Mutating a nanobody against a HAD-IB family hydrolase

A phenylalanine on a loop, with acidic and basic residues close by, marks the site on our target, a HAD-IB family hydrolase from a candidate division WOR-3 bacterium. The binder is a nanobody with three binding loops, CDR1 to CDR3. Every structure and binding effect here is predicted, not measured.

Target: MSKACFFDLDGTLIPNPSSEVRFLKILFKKLQISPSGVVIWFLESLFKYKNFKNSKAYYHGLKAEHIYKVLKSSQNKIIKAISQKAIDHIEQKRKEGYRLFLITGAPDFIAQVVSDYLKLEGFYASFLEIRNGKYTGKIKGKIPFGKNKEFILKEIARREGIELKNSITYADHHKDIHFLEASGIFFAVNPTKKLRKIVPQNQILIWD

Starting nanobody: EVQLVESGGGLVQAGGSLRLSCVASGIDDDLISMAWYRQPPGNERDWVATITVGYGSYADSVKGRFTVSRDNAKNTLYLQMNSLEPEDTATYYCWDYAHQIWGQGTLVTVSS

Co-folded model of the target and the binder:
Amino acid sequence: MSKACFFDLDGTLIPNPSSEVRFLKILFKKLQISPSGVVIWFLESLFKYKNFKNSKAYYHGLKAEHIYKVLKSSQNKIIKAISQKAIDHIEQKRKEGYRLFLITGAPDFIAQVVSDYLKLEGFYASFLEIRNGKYTGKIKGKIPFGKNKEFILKEIARREGIELKNSITYADHHKDIHFLEASGIFFAVNPTKKLRKIVPQNQILIWD
Amino acid sequence: EVQLVESGGGLVQAGGSLRLSCVASGIDDDLISMAWYRQPPGNERDWVATITVGYGSYADSVKGRFTVSRDNAKNTLYLQMNSLEPEDTATYYCWDYAHQIWGQGTLVTVSS
């Protein structure tokens, strides 16, 4: 049975603001959408989807080819946002024989950029549905938020023959407590105030 | 129900080329995040390449020799393998991230 590290992305490997916010700022600027247009865009997305925070409706109708072009021109900004302390920690765990995985609510194309740069074994992300070259705004598969992160981690471990009691989970947010506790070892990285109160000091990491 | 079927494996001499195909059925134009993995004889499965929105990423051992691509009109993922080496001998699997499924595999044997 092998052992693994499971990393959250936003707030953990990449300090705030999130990788997706960084990408969306560039995307909306390239679309020449005014600040009021951004607000309207989000309101329309909220109206169309009853579970707005569990969808990516703001991508609806965008051409995948256009997202690719924006990603290529902006990926270095995402990569530079990764904490050097996170990079060093990952390399140490690789030398210790840990398999390395990313589980994130970020879009799949952002997760791929990060996973490629950090040479991670695999990732689970918000896999954005595409039809006829355009995004639909829907997320395919299980949505990697909240309790679902724990489920996804356990499914990866079962499929890959990973022993969770010798594995490590990393996240920043108290809403990820079930994800953190799914492995035998966990670290609260840059923890929220609520998470910091319930985690021993020796399980806190600061990756600024 | 989504199914993945690999093909194109076989015996090839070192220095040669092969193109692997992975055809998805039970899907309607949403091949999005796909990968190739390989399992050398007697070893664990290794990541080879991933493609998402059109961006291909590669394991260091295959960079410059292998190219991942897809044809959404045919619901097919490809792996073009050039300058093959005996160390590339493995069963090659395609992986669909969104549906969390493997294909059955196709064997590639590279003779020296």

Residues are numbered sequentially along each chain, not by an antibody scheme. Each design mutates the incumbent, the best nanobody so far, and is compared with it.

1. Put lysine in place of Tyr58, a CDR2 residue that only grazes the target's Asp116. Is predicted binding stronger or weaker? Result: Weaker, so the starting nanobody stays. Lysine finds no lasting partner, and the binder's Thr50 and Thr52 lose hydrogen bonds to the target's Gln112. The tyrosine may help position CDR2.

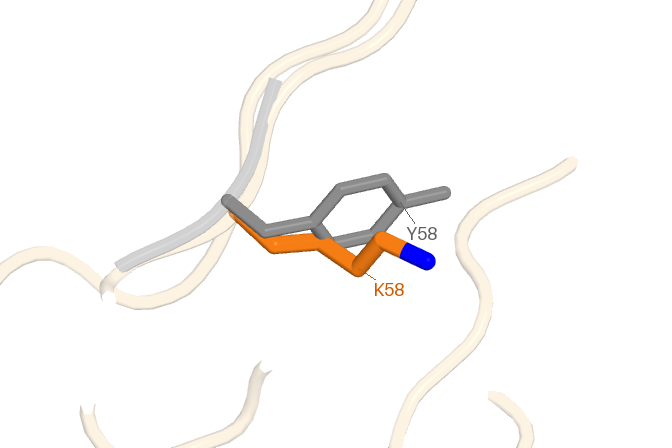
Lysine in place of Tyr58, with no target residue near enough to draw; close-ups show old side chains gray, new ones orange and target residues blue. These views use one predicted model apiece and draw its polar contacts as dashes; the discussion ignores those that don't recur across predictions.

2. Try glutamate in place of Asp29, phenylalanine in place of Thr50, isoleucine in place of Val53 and threonine in place of Gly56. On the target, Asp29 skims Ile130 and Arg131, Thr50 meets Gln112 and Phe123, Val53 lies against Ala64, Tyr68 and Phe109, and Gly56 brushes Gln112. Does predicted binding drop? Result: Yes, sharply, and no reliable complex emerges. Added bulk may crowd the interface, but we cannot blame any one mutation.

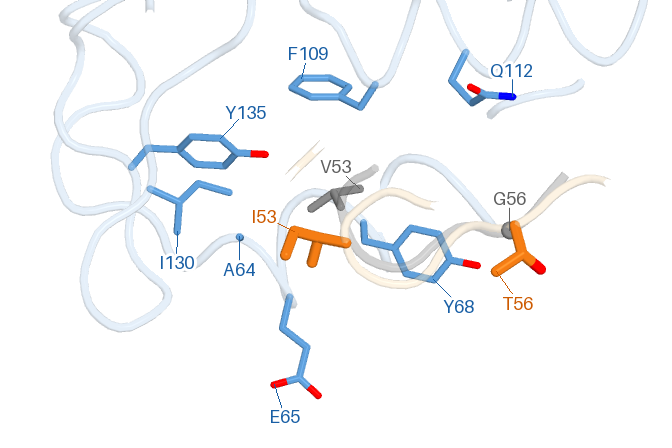
Isoleucine in place of Val53 and threonine in place of Gly56, with the target's Tyr68, Phe109 and Gln112.

3. Take alanine in place of Ser33, which sits in CDR1, hydrogen-bonds to the target's Asp108 and touches its Phe127. What happens to predicted binding? Result: It strengthens, making this the incumbent. Alanine gives up the hydrogen bond but stays against Phe127, while the binder's His99 gains a hydrogen bond to the target's Lys140. A methyl group probably suits the neighboring ring better than a hydroxyl does.

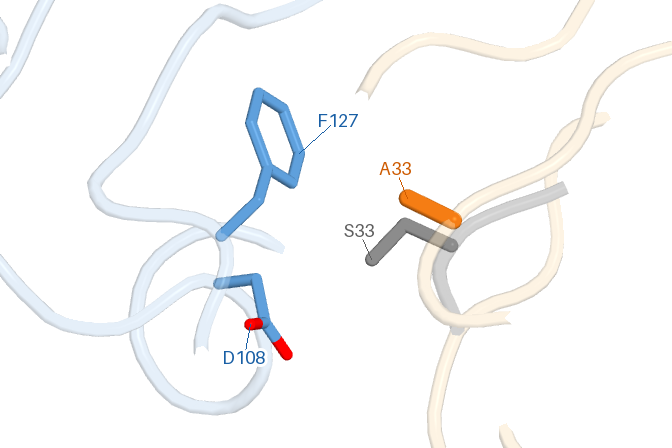
Alanine in place of Ser33, with the target's Asp108 and Phe127.

4. Consider isoleucine in place of Leu31, leucine in place of Ile32, lysine in place of Thr50 and aspartate in place of Ser57. On the target, Leu31 grazes Ile130, Ile32 rests on Phe127, Leu128, Glu129 and Lys140, and Thr50 touches Phe123. Ser57 hydrogen-bonds to its Gln112 and lies against its Asp116. Is the design predicted to enhance affinity, reduce it or leave it alone? Result: To reduce it greatly, with no trustworthy placement on the target. An acid beside Asp116 or a charge against Phe123 could be costly, though neither is tested alone.

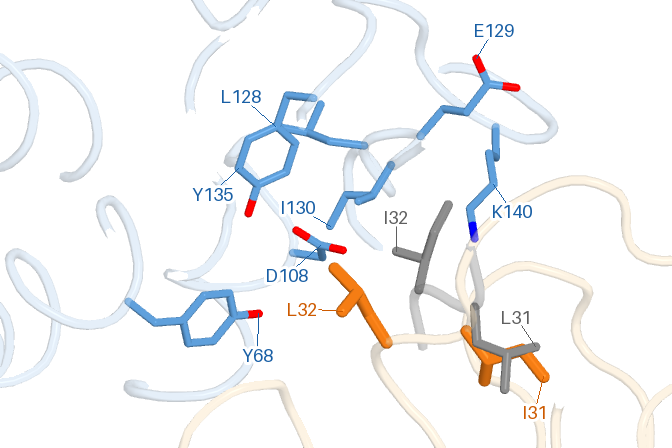
Isoleucine in place of Leu31 and leucine in place of Ile32, with the target's Leu128, Glu129, Ile130 and Lys140.

5. Now try only asparagine in place of Ile32, the CDR1 residue lying along the target's Phe127 to Glu129 and Lys140. Would we prefer this design to the incumbent? Result: Yes, it is predicted to bind far better, and it takes over. Asparagine hydrogen-bonds to the target's Asp108 and the backbone of Leu128, and touches Ile130. Its short, neutral amide seems to satisfy polar groups that isoleucine could only cover.

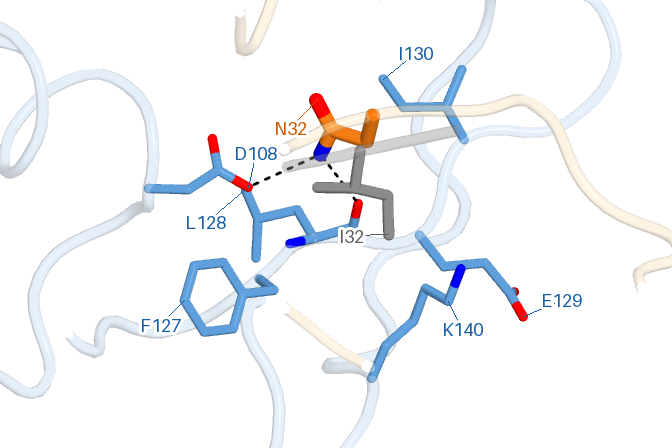
Asparagine in place of Ile32, with the target's Asp108, Leu128 and Ile130.

6. Put leucine in place of Asp29. This CDR1 aspartate now lies against the target's Arg131 and like-charged Glu129, and forms a salt bridge with its Lys140. Stronger or weaker in the model? Result: Much weaker. Leucine holds no steady contact, and the binder's Asp28 and Asp30 lose bonds to the target's Arg131 and Ile130. The salt bridge apparently helps anchor this whole stretch, outweighing any repulsion from Glu129.

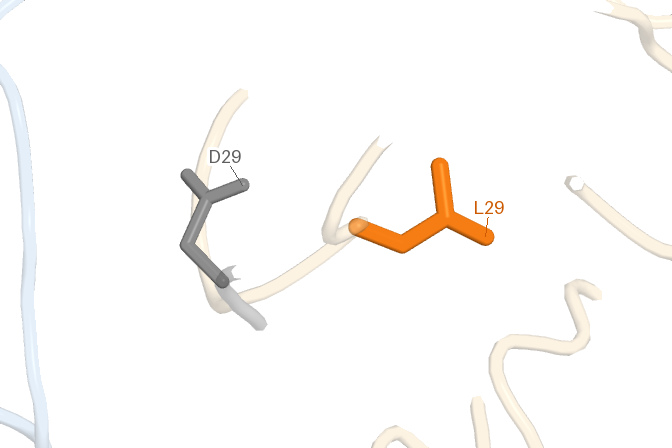
Leucine in place of Asp29, with the old binder laid onto the new pose and no target residue within drawing range.

7. Combine glutamate in place of Asp28, tyrosine in place of Asp30, phenylalanine in place of Asn32 and isoleucine in place of Tyr55. On the target, Asp28 pairs with Arg131, Asp30 bonds to the backbone at Ile130, Asn132 and Gly133, and Asn32 bonds to Asp108 and Leu128. Tyr55 covers its Tyr68 and Val113 and hydrogen-bonds to Gln75, Gln112 and Asp116. Does computed binding fall? Result: Yes, steeply, leaving no credible complex. Disrupting CDR1's polar network is a plausible cause, but the mutations cannot be separated.

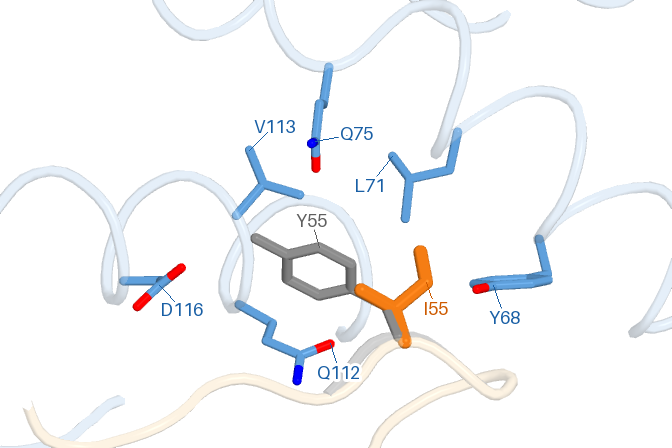
Isoleucine in place of Tyr55, laid onto the earlier design's pose, with the target's Tyr68, Gln75, Gln112 and Asp116.

8. Take serine in place of Thr50, isoleucine in place of Val53, asparagine in place of Tyr55 and valine in place of Ala98. On the target, Thr50 meets Gln112 and Phe123, Val53 sits among Ala64, Ile67, Tyr68, Phe109 and Tyr135, Tyr55 has the partners just described, and Ala98 touches Phe127 and Lys140. What is the expected effect on binding? Result: It strengthens, and the whole set carries forward. Ser50 hydrogen-bonds to the target's Gln112, Ile53 settles against Tyr68, Leu71, Phe109 and Gln112, Val98 keeps alanine's partners, and Asn55 has no steady contact. Closer nonpolar packing may offset the missing tyrosine, but no single mutation earns the credit. Notice that Ile53 also appears in design 2, in different company.

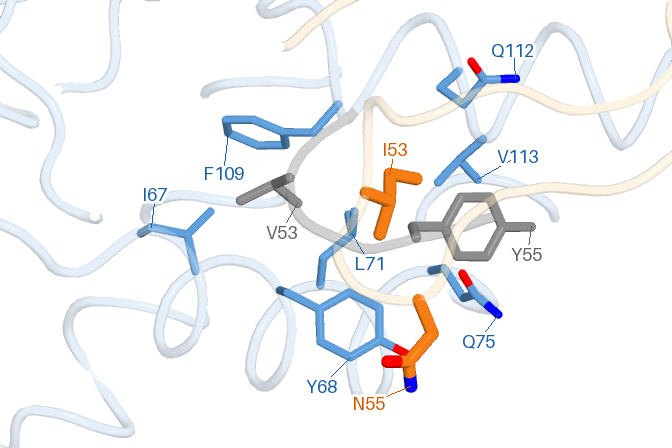
Isoleucine in place of Val53 and asparagine in place of Tyr55, with the target's Tyr68, Leu71, Phe109 and Gln112.

9. Try asparagine in place of Asp29, keeping the shape but removing the charge that pairs with the target's Lys140. How should we classify the predicted effect? Result: Strongly affinity-reducing. Asparagine still touches the target's Glu129 and Arg131, but the salt bridge is gone. Together with design 6, this suggests that the charge itself matters.

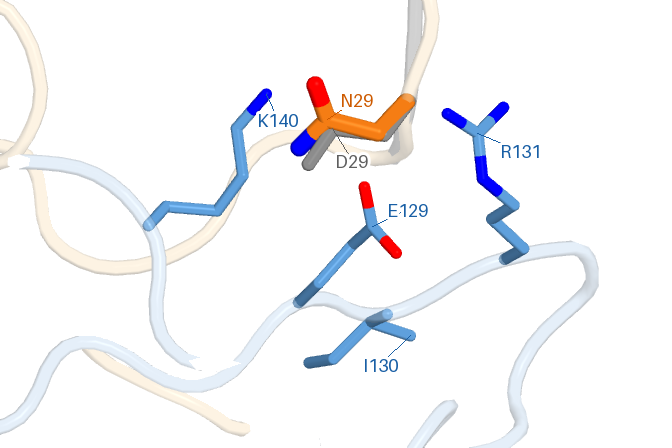
Asparagine in place of Asp29, with the target's Glu129, Arg131 and Lys140.

10. Consider serine in place of Gly54 and, in CDR3, arginine in place of Tyr97, isoleucine in place of Val98 and phenylalanine in place of Gln100. On the target, Gly54 brushes Tyr68, Tyr97 rests on Phe123 and Phe127, Val98 touches Phe127 and Lys140, and Gln100 meets Tyr124 and hydrogen-bonds to Arg159. Does this design beat the incumbent? Result: No, the incumbent is predicted to bind far better. The new residues keep the old neighbors, and Phe100 adds the target's Ile152 and Glu155, but the binder's Asn32 and Ser50 lose hydrogen bonds to Asp108 and Gln112. Larger side chains may shift the nanobody, though the culprit is unclear.

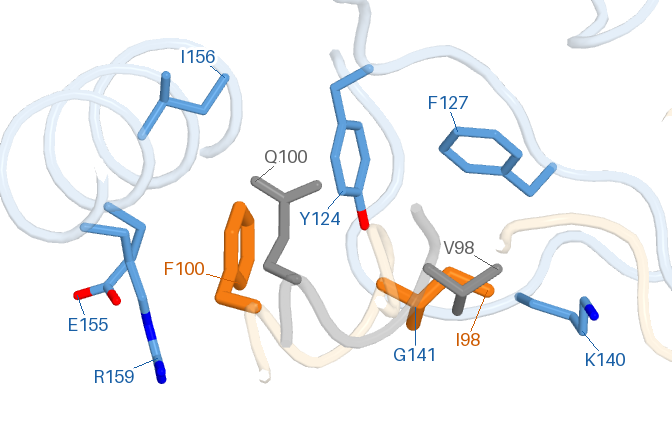
Isoleucine in place of Val98 and phenylalanine in place of Gln100, with the target's Tyr124, Phe127, Lys140 and Arg159.

11. Put proline in place of Thr52, which lies in CDR2 against the target's Asp108 and hydrogen-bonds to its Gln112. Is modelled binding stronger or weaker? Result: Far weaker. Proline touches Gln112 and its backbone bonds to the target's Tyr68, but neither it nor the binder's Ser50 now hydrogen-bonds to Gln112. Losing the hydroxyl and constraining the loop probably both hurt.

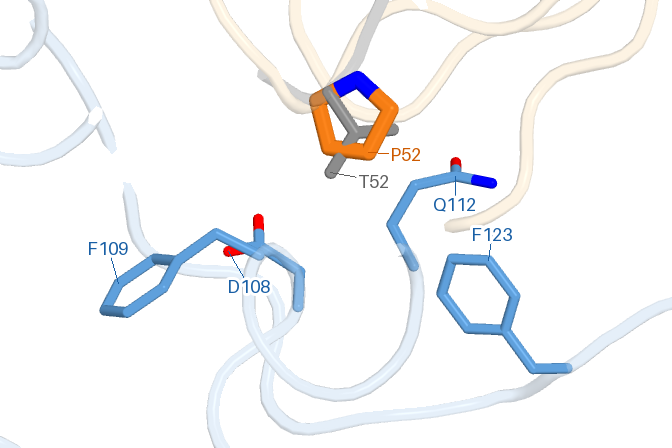
Proline in place of Thr52, with the target's Asp108, Phe109 and Gln112.

12. Take lysine in place of Asp29, reversing the charge beside the target's Glu129, Arg131 and Lys140. Does predicted binding drop? Result: Yes, heavily, and the nanobody finds no dependable pose. Repulsion from Arg131 and Lys140 presumably outweighs any attraction to Glu129.

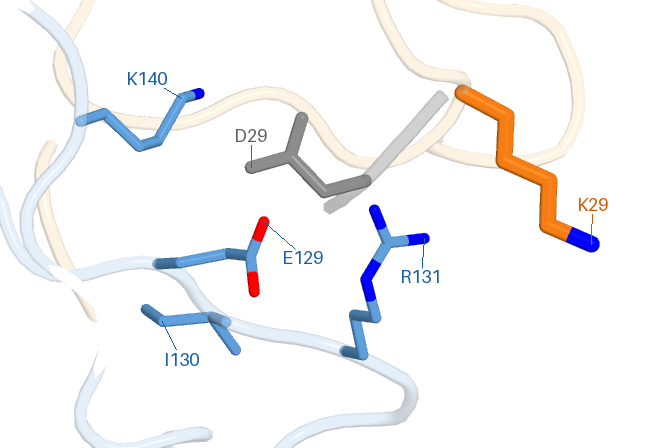
Lysine in place of Asp29, laid onto the earlier design's pose, with the target's Glu129, Arg131 and Lys140.

13. Try tryptophan in place of Tyr97, the CDR3 ring resting on the target's Phe123 and Phe127. What follows for computed binding? Result: It becomes much weaker. Tryptophan keeps both partners and adds the target's Gly122, but the binder's Thr52 loses Asp108 and Gln112, and Ile53 loses Leu71. The larger ring may lever CDR2 out of position.

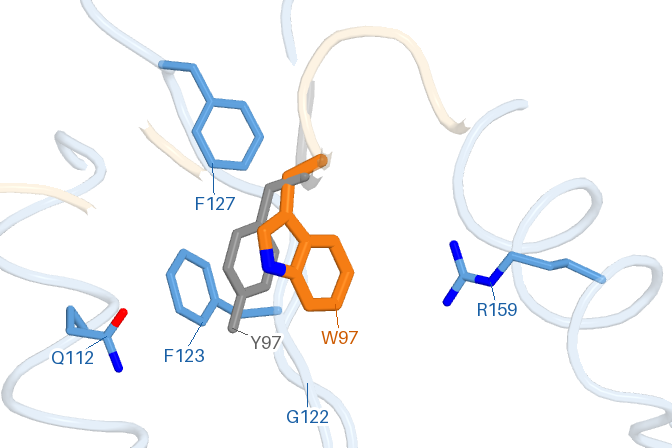
Tryptophan in place of Tyr97, with the target's Gly122, Phe123 and Phe127.

14. Consider tyrosine in place of Ile53, the CDR2 residue nestled among the target's Tyr68, Leu71, Phe109 and Gln112. Is it predicted to be enhancing, reducing or neutral for affinity? Result: Markedly reducing. Tyrosine stays with Tyr68 but trades the other partners for the target's Ala64 and Ile130. This hollow seems to accept valine or isoleucine more readily than a long aromatic side chain.

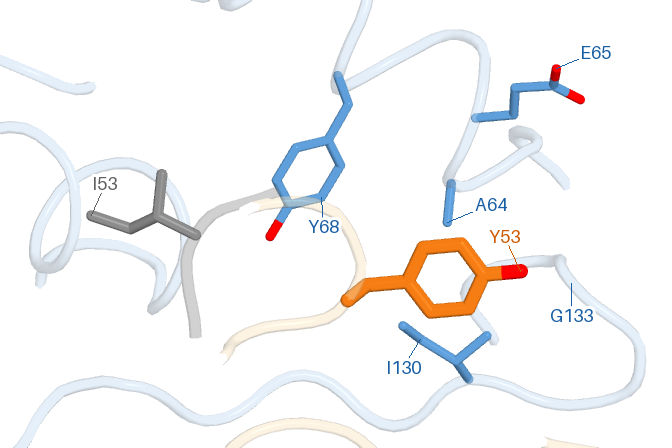
Tyrosine in place of Ile53, with the old binder laid onto the new pose, beside the target's Ala64, Tyr68 and Ile130.

15. Put serine in place of Thr52, keeping a hydroxyl but removing a methyl beside the target's Asp108 and Gln112. Would we choose this design? Result: No, the incumbent's predicted binding is far stronger. Serine only skims the target's Asp108, Phe109 and Gln112, and the hydrogen bond is lost. Threonine's methyl likely fills space and aims the hydroxyl, a pairing that neither serine nor proline offers.

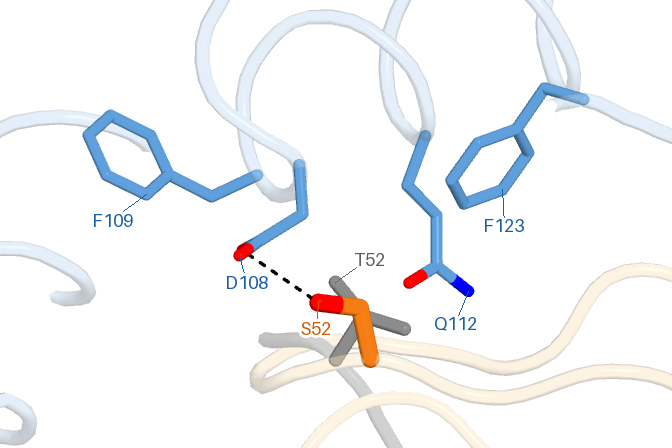
Serine in place of Thr52, with the target's Asp108, Phe109 and Gln112.

16. Take alanine in place of Gly54, a CDR2 residue in slight contact with the target's Tyr68. Stronger or weaker, as predicted? Result: Much weaker. Alanine's contact is just as slight, so it explains little, though the binder's Ile53 loses the target's Gln112. The loop may need a backbone shape that glycine adopts most easily.

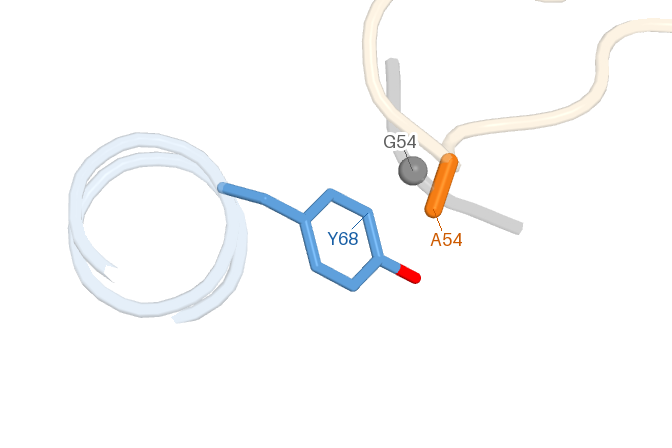
Alanine in place of Gly54, with the target's Tyr68.

17. Try glutamate in place of Asn32, which hydrogen-bonds to the target's Asp108 and touches its Ile130. Is binding expected to fall? Result: Yes, a long way. Glutamate gains a salt bridge with the target's Lys140 and a bond to the Ile130 backbone, but leaves Asp108, and the binder's Asp28 loses Arg131. A longer, negative side chain probably avoids Asp108 and disturbs CDR1.

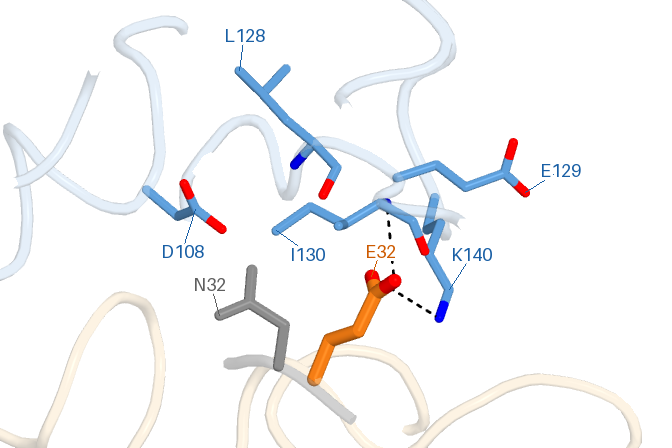
Glutamate in place of Asn32, with the target's Asp108, Glu129, Ile130 and Lys140.

18. Put leucine in place of Val98, which sits in CDR3 against the target's Phe127 and Lys140. What does that do to modelled binding? Result: It weakens greatly. Leucine keeps both partners, so local contacts do not explain the loss, but the binder's Ser50 and Ile53 both lose the target's Gln112. Extra length here may tilt the nanobody.

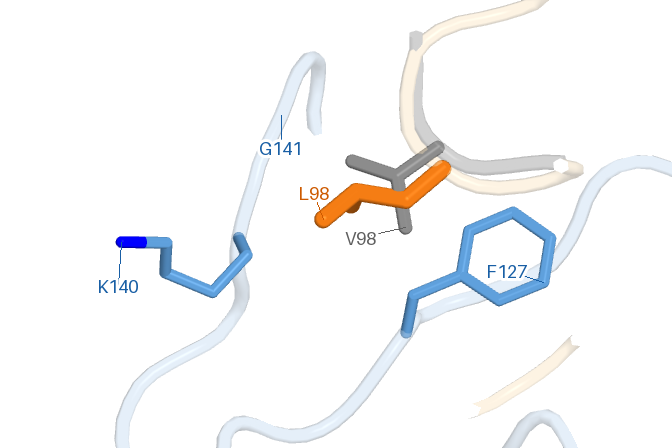
Leucine in place of Val98, with the target's Phe127, Lys140 and Gly141.

The best overall is design 8, which carries Asn32, Ala33, Ser50, Ile53, Asn55 and Val98. It is predicted to bind far better than the starting nanobody, through a confidently modelled interface.

Final nanobody: EVQLVESGGGLVQAGGSLRLSCVASGIDDDLNAMAWYRQPPGNERDWVASITIGNGSYADSVKGRFTVSRDNAKNTLYLQMNSLEPEDTATYYCWDYVHQIWGQGTLVTVSS

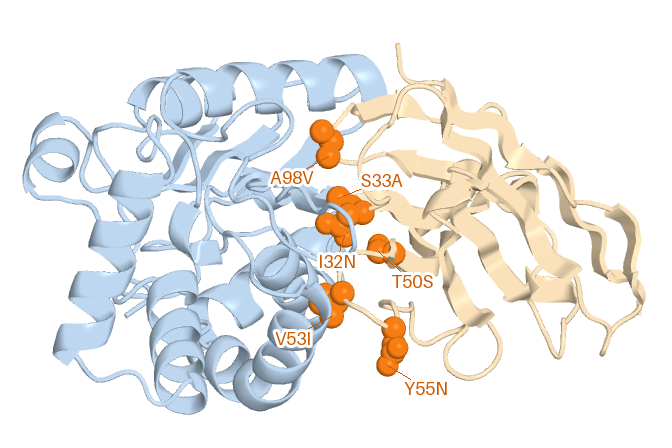
The final complex, with the target pale blue, the binder pale orange and side chains that differ from the start as orange spheres.

So what does this target want? In CDR1, the predictions favor aspartates at 28, 29 and 30, facing the target's Arg131, Lys140 and loop backbone, with the clearest evidence for the charge at 29. They favor a short, neutral amide at 32 for the target's Asp108, and alanine at 33 against its Phe127.

In CDR2, they favor threonine at 52 bonding to the target's Gln112, glycine at 54, and a compact branched side chain at 53 against its Tyr68, Leu71 and Phe109. Tyrosine fares better than lysine at 58. Ser50, Ile53, Asn55 and Val98 are supported only as a set.

In CDR3, they favor tyrosine at 97 on the target's Phe123 and Phe127, and a small nonpolar residue at 98. The binder's Trp95, Gln100 and Trp102 meet the target's Arg159, and its Asp60 pairs with Lys119, though none is tested alone.

The predictions argue against removing or reversing the charge at 29, putting an acid at 32, swapping Thr52 for serine or proline, and enlarging the final residues at 53, 54, 97 or 98. A new contact in one place often comes with the loss of others elsewhere.